Interviewer: The target is the radical SAM core domain of RimO, the ribosomal protein uS12 methylthiotransferase from Francisella philomiragia. Its sequence is: LTPRHYSYLKISEGCNNTCTFCIIPDIRGKLKSRSIDNIMKEAEKLKNAGVKELLVISQDTSAYGVDIKYKSGIWNDKEYQSNILDLATALGDLDMWTRLHYVYPYPHVDKIVPLMAQGKILPYLDVPLQHSSPEVLKRMKRPAHTQKTLDRINKWRDICPDITIRSTFIVGFPGETEADFEHLLDFAEKAQLDRVGCFKYSEVEGAKANQFDNLISEEVKQQRLDEFMGLQAQISAD

The starting binder is a nanobody, numbered sequentially along its chain: QVQLVESGGGLVQVGGSLRLSCVVSGSRLLLDEMGWYRQAPGKRREMVADIEFPDKKQYAGSVKGRFTISRDNAKKTSYLQMNNVKPEDTGVYYCRLFFLKNYWGQGTQVTVSS

How does it sit?

Designer: Nothing here is measured in a lab; the structures and the effects of mutations are all computed. The three CDR loops lie against the target's strands, while the framework meets a helix. Binder residues E33, D50 and E52 form salt bridges with target R195, and E33 and E52 also reach target R166. Binder F53, F98, F99 and L100 supply nonpolar packing. Each variant is built on the best design so far, the template, and compared with it.

Interviewer: Is it true that L30Y+F53E+L100I would leave binding unaffected?

Designer: No, predicted binding drops. In CDR2, F53 rests against target Y8, H101 and Y102, and glutamate finds no steady contact there. In CDR3, I100 keeps the backbone hydrogen bond to target T164 but loses target Y124. Y30 in CDR1 adds contacts with target P3 and R4. Losing the ring at 53 is a plausible cost, though the mutations aren't separated.

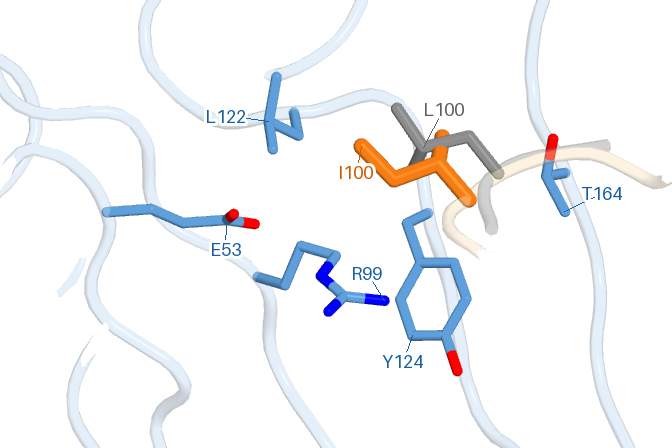
L100I near target R99, L122, Y124 and T164, with the old side chain gray, the new one orange and target residues blue. In every panel, a dashed line is a polar contact in that particular model; some don't hold up in repeat predictions, and the text doesn't count them.

Interviewer: Classify L30I+K56Y+F98D as affinity-enhancing, affinity-reducing or neutral.

Designer: Strongly affinity-reducing in the prediction, which can no longer place the binder reliably. In the template, L30 touches target Y6, K56 in CDR2 touches target F199, and F98 in CDR3 nestles among target Y124, T164, D194 and R195. Aspartate at 98 would remove a broad ring and put negative charge near that D194, which may be the problem.

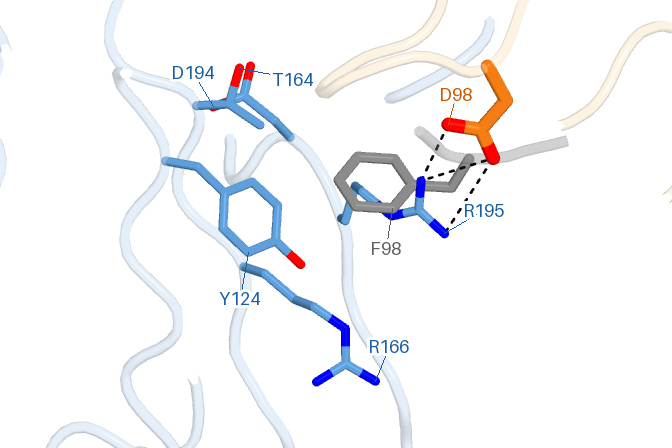
F98D with target Y124, T164, R166, D194 and R195.

Interviewer: After L29I+F98Y, does the binder attach better?

Designer: No, it is predicted to attach far less well, with no dependable arrangement. L29 in CDR1 has no steady target contact to lose. Tyrosine adds just a hydroxyl at 98, so that site may have little room for a polar group, but isoleucine could also alter CDR1's shape.

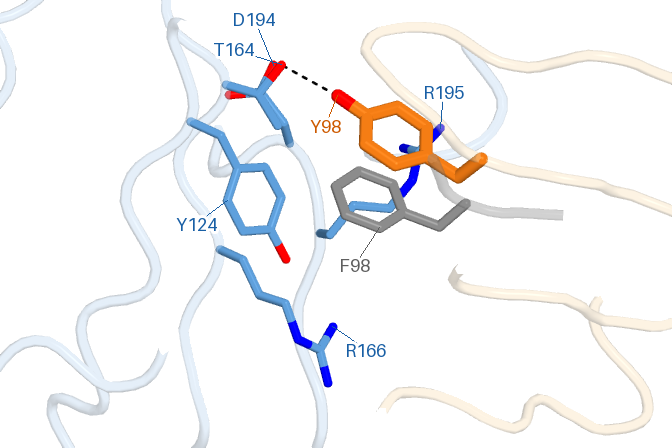
F98Y with target Y124, T164, R166, D194 and R195.

Interviewer: Tell me whether R28I+F53E+L100I affects binding.

Designer: It seems to: modelled binding weakens. I28 in CDR1 gives up arginine's contacts with target H5 and W97. Glutamate at 53 only grazes target Y8, and I100 again loses target Y124. Binder E52 also loses its salt bridge to target R195 and its packing, suggesting that the disturbance spreads within CDR2.

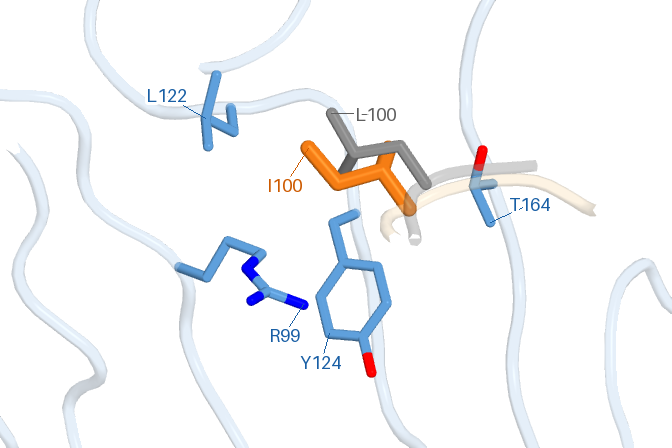
L100I with target R99, L122, Y124 and T164.

Interviewer: Would L29I+D50S hurt the binder's grip?

Designer: Yes, the predicted grip weakens greatly, and the binder's placement becomes uncertain. Serine at 50 in CDR2 is uncharged and cannot replace aspartate's salt bridge to target R195. That is a likely cost, although L29I comes along too.

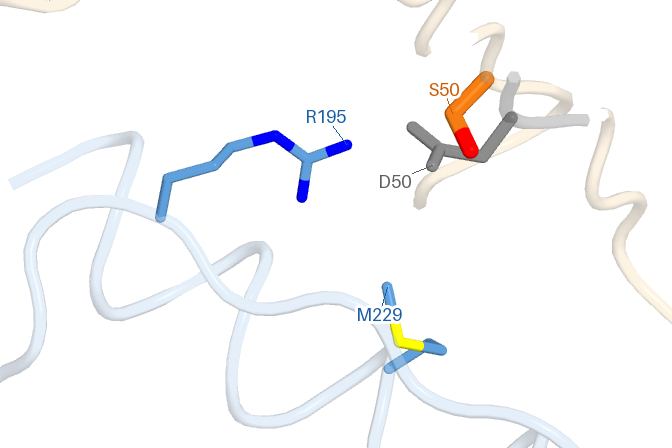
D50S with target R195 and M229.

Interviewer: Would L30A+F99N leave binding as it is?

Designer: No, predicted binding rises, and this becomes the template. A30 keeps target Y6, adds target L55 and makes a backbone hydrogen bond to target E53. In CDR3, asparagine trades F99's packing on target E53, W97 and R99 for a hydrogen bond to that arginine. Binder L29 now reaches target W97. Smaller side chains may let CDR1 settle closer, but neither mutation can take the credit alone.

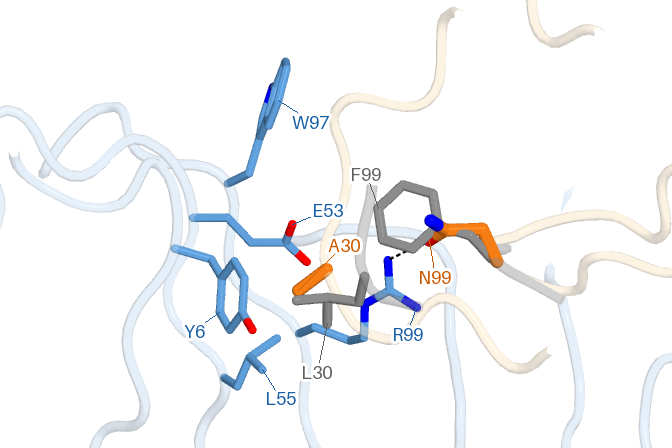
L30A+F99N with target Y6, E53, L55, W97 and R99.

Interviewer: How would you classify F98Y+N99D+L100I?

Designer: As strongly affinity-reducing, by prediction. Y98 retains only target R195 from phenylalanine's cluster of partners. D99 loses the hydrogen bond to target R99, despite having the opposite charge to it. I100 actually touches more of the target than leucine does in this template, so the damage more likely comes from 98 or 99.

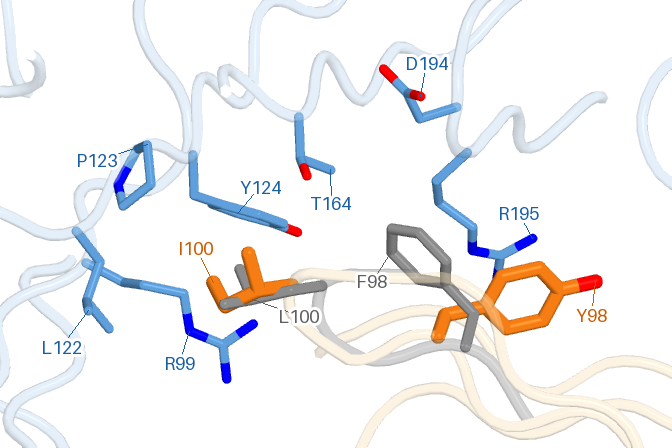
L100I and F98Y with target R99, L122, Y124, T164, D194 and R195.

Interviewer: Does L29I+F53S make the binder attach better?

Designer: No, it is expected to attach less well. I29 keeps target W97 and adds target E53, while serine at 53 loses target Y8, H101 and Y102. Like glutamate, it seems a poor substitute for a ring against that aromatic patch. Binder K56 and N99 lose contacts too.

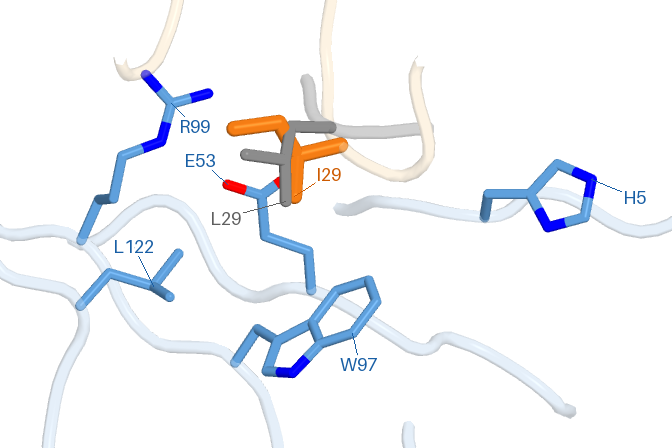
L29I with target H5, E53, W97, R99 and L122.

Interviewer: Does L31K+D50N affect binding?

Designer: It seems to: computed binding weakens. In this template, L31 in CDR1 lies against target L55, R99 and H101. Lysine keeps L55, adds target Y6 and hydrogen-bonds to R99 through the backbone, but loses H101. N50 only brushes target R195 and M229. Asparagine is about aspartate's size, so the missing charge may be what matters.

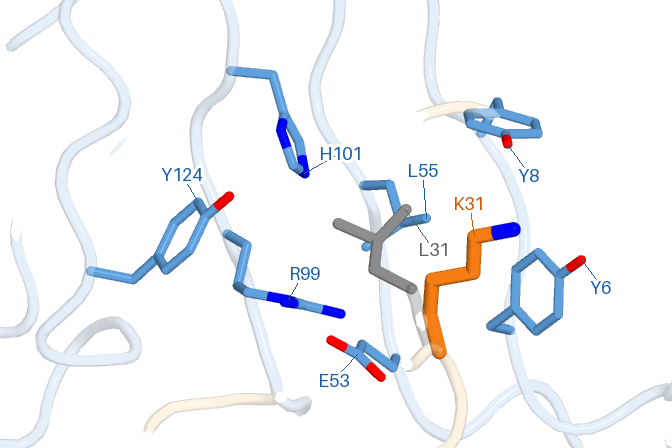
L31K with target Y6, Y8, E53, L55, R99 and H101.

Interviewer: Would E52D+L100D hurt the grip?

Designer: Yes, badly, according to the prediction. The shorter D52 keeps the salt bridge to target R166 but loses target R195 and F199. D100 keeps its backbone bond to target T164 but stops packing on target Y124. Both positions give up nonpolar contact, which may explain the drop.

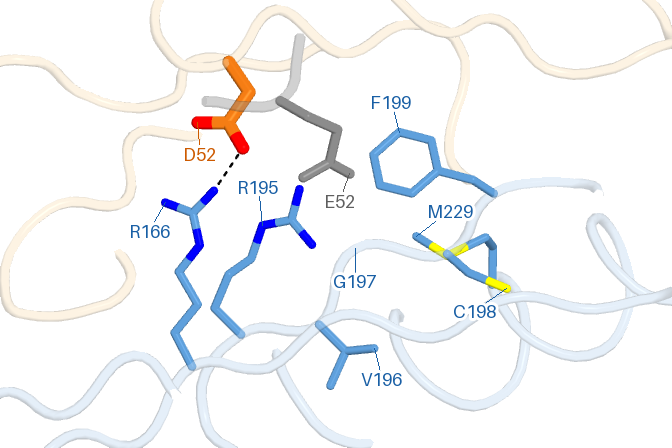
E52D with target R166, R195, G197 and F199.

Interviewer: Is it true that L31Y+F98L would leave binding unaffected?

Designer: No, predicted binding falls sharply. Y31 loses target H101 but gains backbone hydrogen bonds to target E53 and R99. L98 holds only target R195. Leucine is nonpolar too, so I infer that this site needs phenylalanine's flat shape as well as its hydrophobicity.

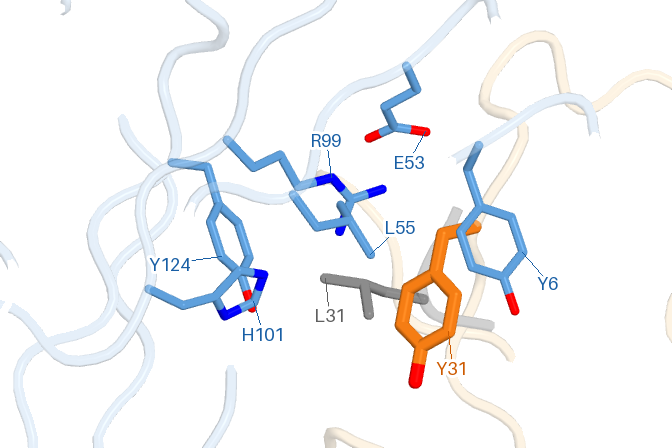
L31Y with target Y6, E53, L55, R99 and H101.

Interviewer: Is R28I+L31I enhancing, reducing or neutral?

Designer: Neutral in the prediction, so the template stays. Position 28 exchanges a faint touch on target W97 for a backbone hydrogen bond to target H5. I31 loses leucine's packing, and binder N99 loses its hydrogen bond. Those contacts may be dispensable, or the new bond may compensate.

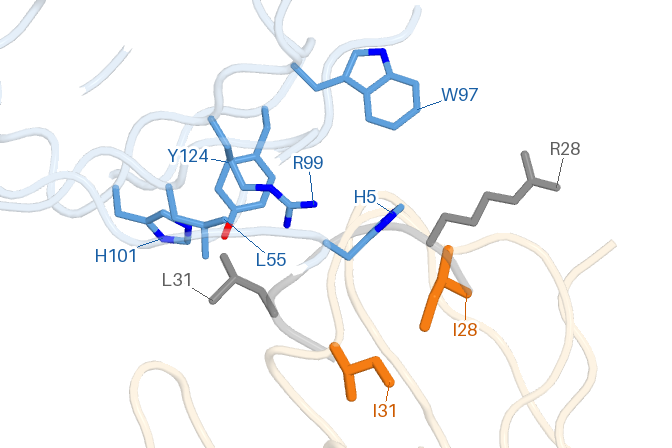
L31I and R28I with target H5, L55, W97, R99 and H101.

Interviewer: After Q58F+L100N, does the binder attach better?

Designer: No, far less well as modelled, and no convincing complex emerges. Q58 in CDR2 hydrogen-bonds to the backbone of target C198, which a phenylalanine side chain cannot do. Asparagine at 100 would put a polar group where leucine meets target Y124. Either could be responsible.

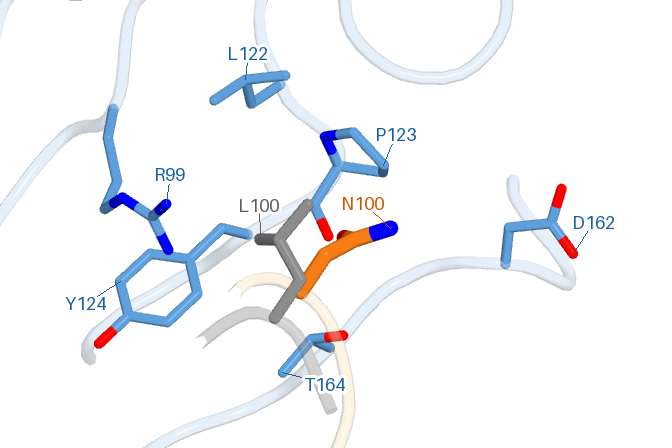
L100N with target R99, L122, P123, Y124 and T164.

Interviewer: Tell me whether A30K+L100D affects binding.

Designer: It seems to: predicted binding weakens greatly, leaving the binder's position in doubt. Lysine may be too long for A30's spot beside target Y6 and L55, and aspartate again puts charge in place of leucine's nonpolar contact at 100.

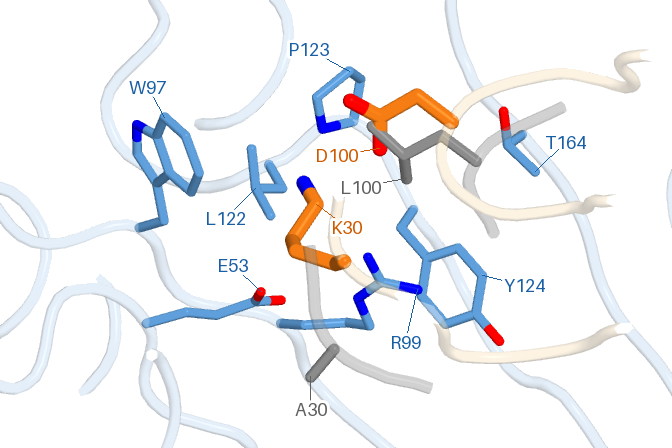
A30K+L100D with target E53, W97, R99, L122, Y124 and T164.

Interviewer: Would D50N+Y59F hurt the grip?

Designer: Yes, the expected loss is large. N50 again forfeits the salt bridge to target R195. In CDR2, Y59's backbone hydrogen bond to target Q222 gives way to F59's glancing contact with target Q222 and L225. The contacts don't explain why this fares worse than L31K+D50N with any certainty, but losing both anchors may loosen the loop.

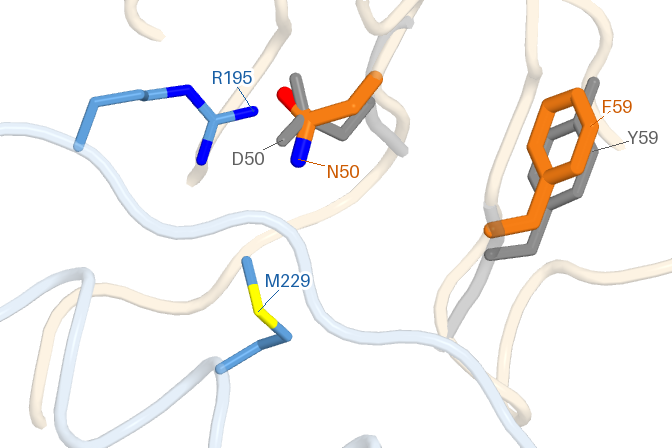
Y59F and D50N with target R195 and M229.

Interviewer: Would E52I+K56I+N102M leave binding unaffected?

Designer: No, predicted binding rises greatly, making this the template. I52 gives up the salt bridges to target R166 and R195 and packs against target G197 and F199, while I56 keeps contact with F199. In CDR3, M102 replaces a hydrogen bond to the backbone of target D194 with packing on target R195 and S236. Binder D32 gains a salt bridge to target R99. Nonpolar side chains seem to suit these surfaces, perhaps because binder E33 and D50 still pair with the arginines. Each mutation's share is unknown.

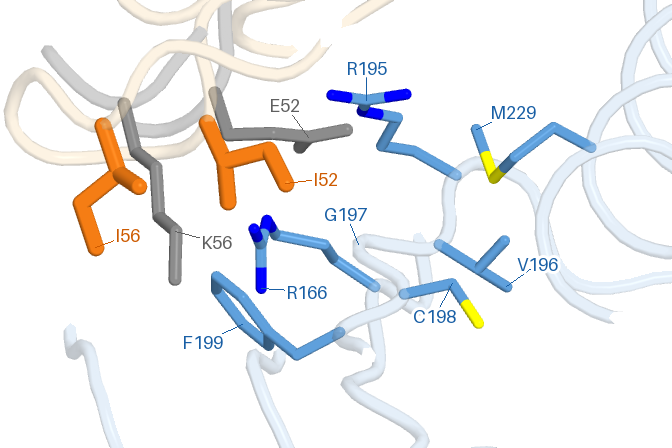
E52I and K56I with target R166, R195, G197, F199 and M229.

Interviewer: Which design is best overall?

Designer: That one, carrying L30A+E52I+K56I+F99N+N102M. Its interface is modelled with confidence, and it is predicted to bind far better than the start. Its sequence is: QVQLVESGGGLVQVGGSLRLSCVVSGSRLALDEMGWYRQAPGKRREMVADIIFPDIKQYAGSVKGRFTISRDNAKKTSYLQMNNVKPEDTGVYYCRLFNLKMYWGQGTQVTVSS

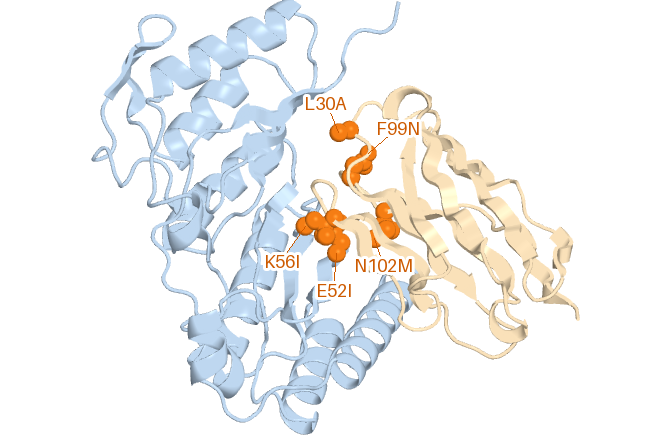
The whole final complex, with the target pale blue, the binder pale orange and side chains that differ from the start as orange spheres.

Interviewer: What does this target want from a binder?

Designer: The predictions favor acids at binder 33 and 50 facing the target's arginines, phenylalanine at 53 against target Y8, H101 and Y102, and phenylalanine at 98 between target Y124 and R195. They favor leucine at 100, with its backbone bonded to target T164, and keeping Q58 and Y59 with their hydrogen bonds.

Around that core, they favor alanine at 30 together with asparagine at 99, and nonpolar side chains at 52, 56 and 102 as a group, covering target F199 and S236. Positions 28 and 31 tolerate isoleucine as a pair. Since mutations always come in combinations, these preferences are inferences, but the predictions argue against removing the charge at 50, replacing either ring at 53 or 98, or putting a polar side chain at 100.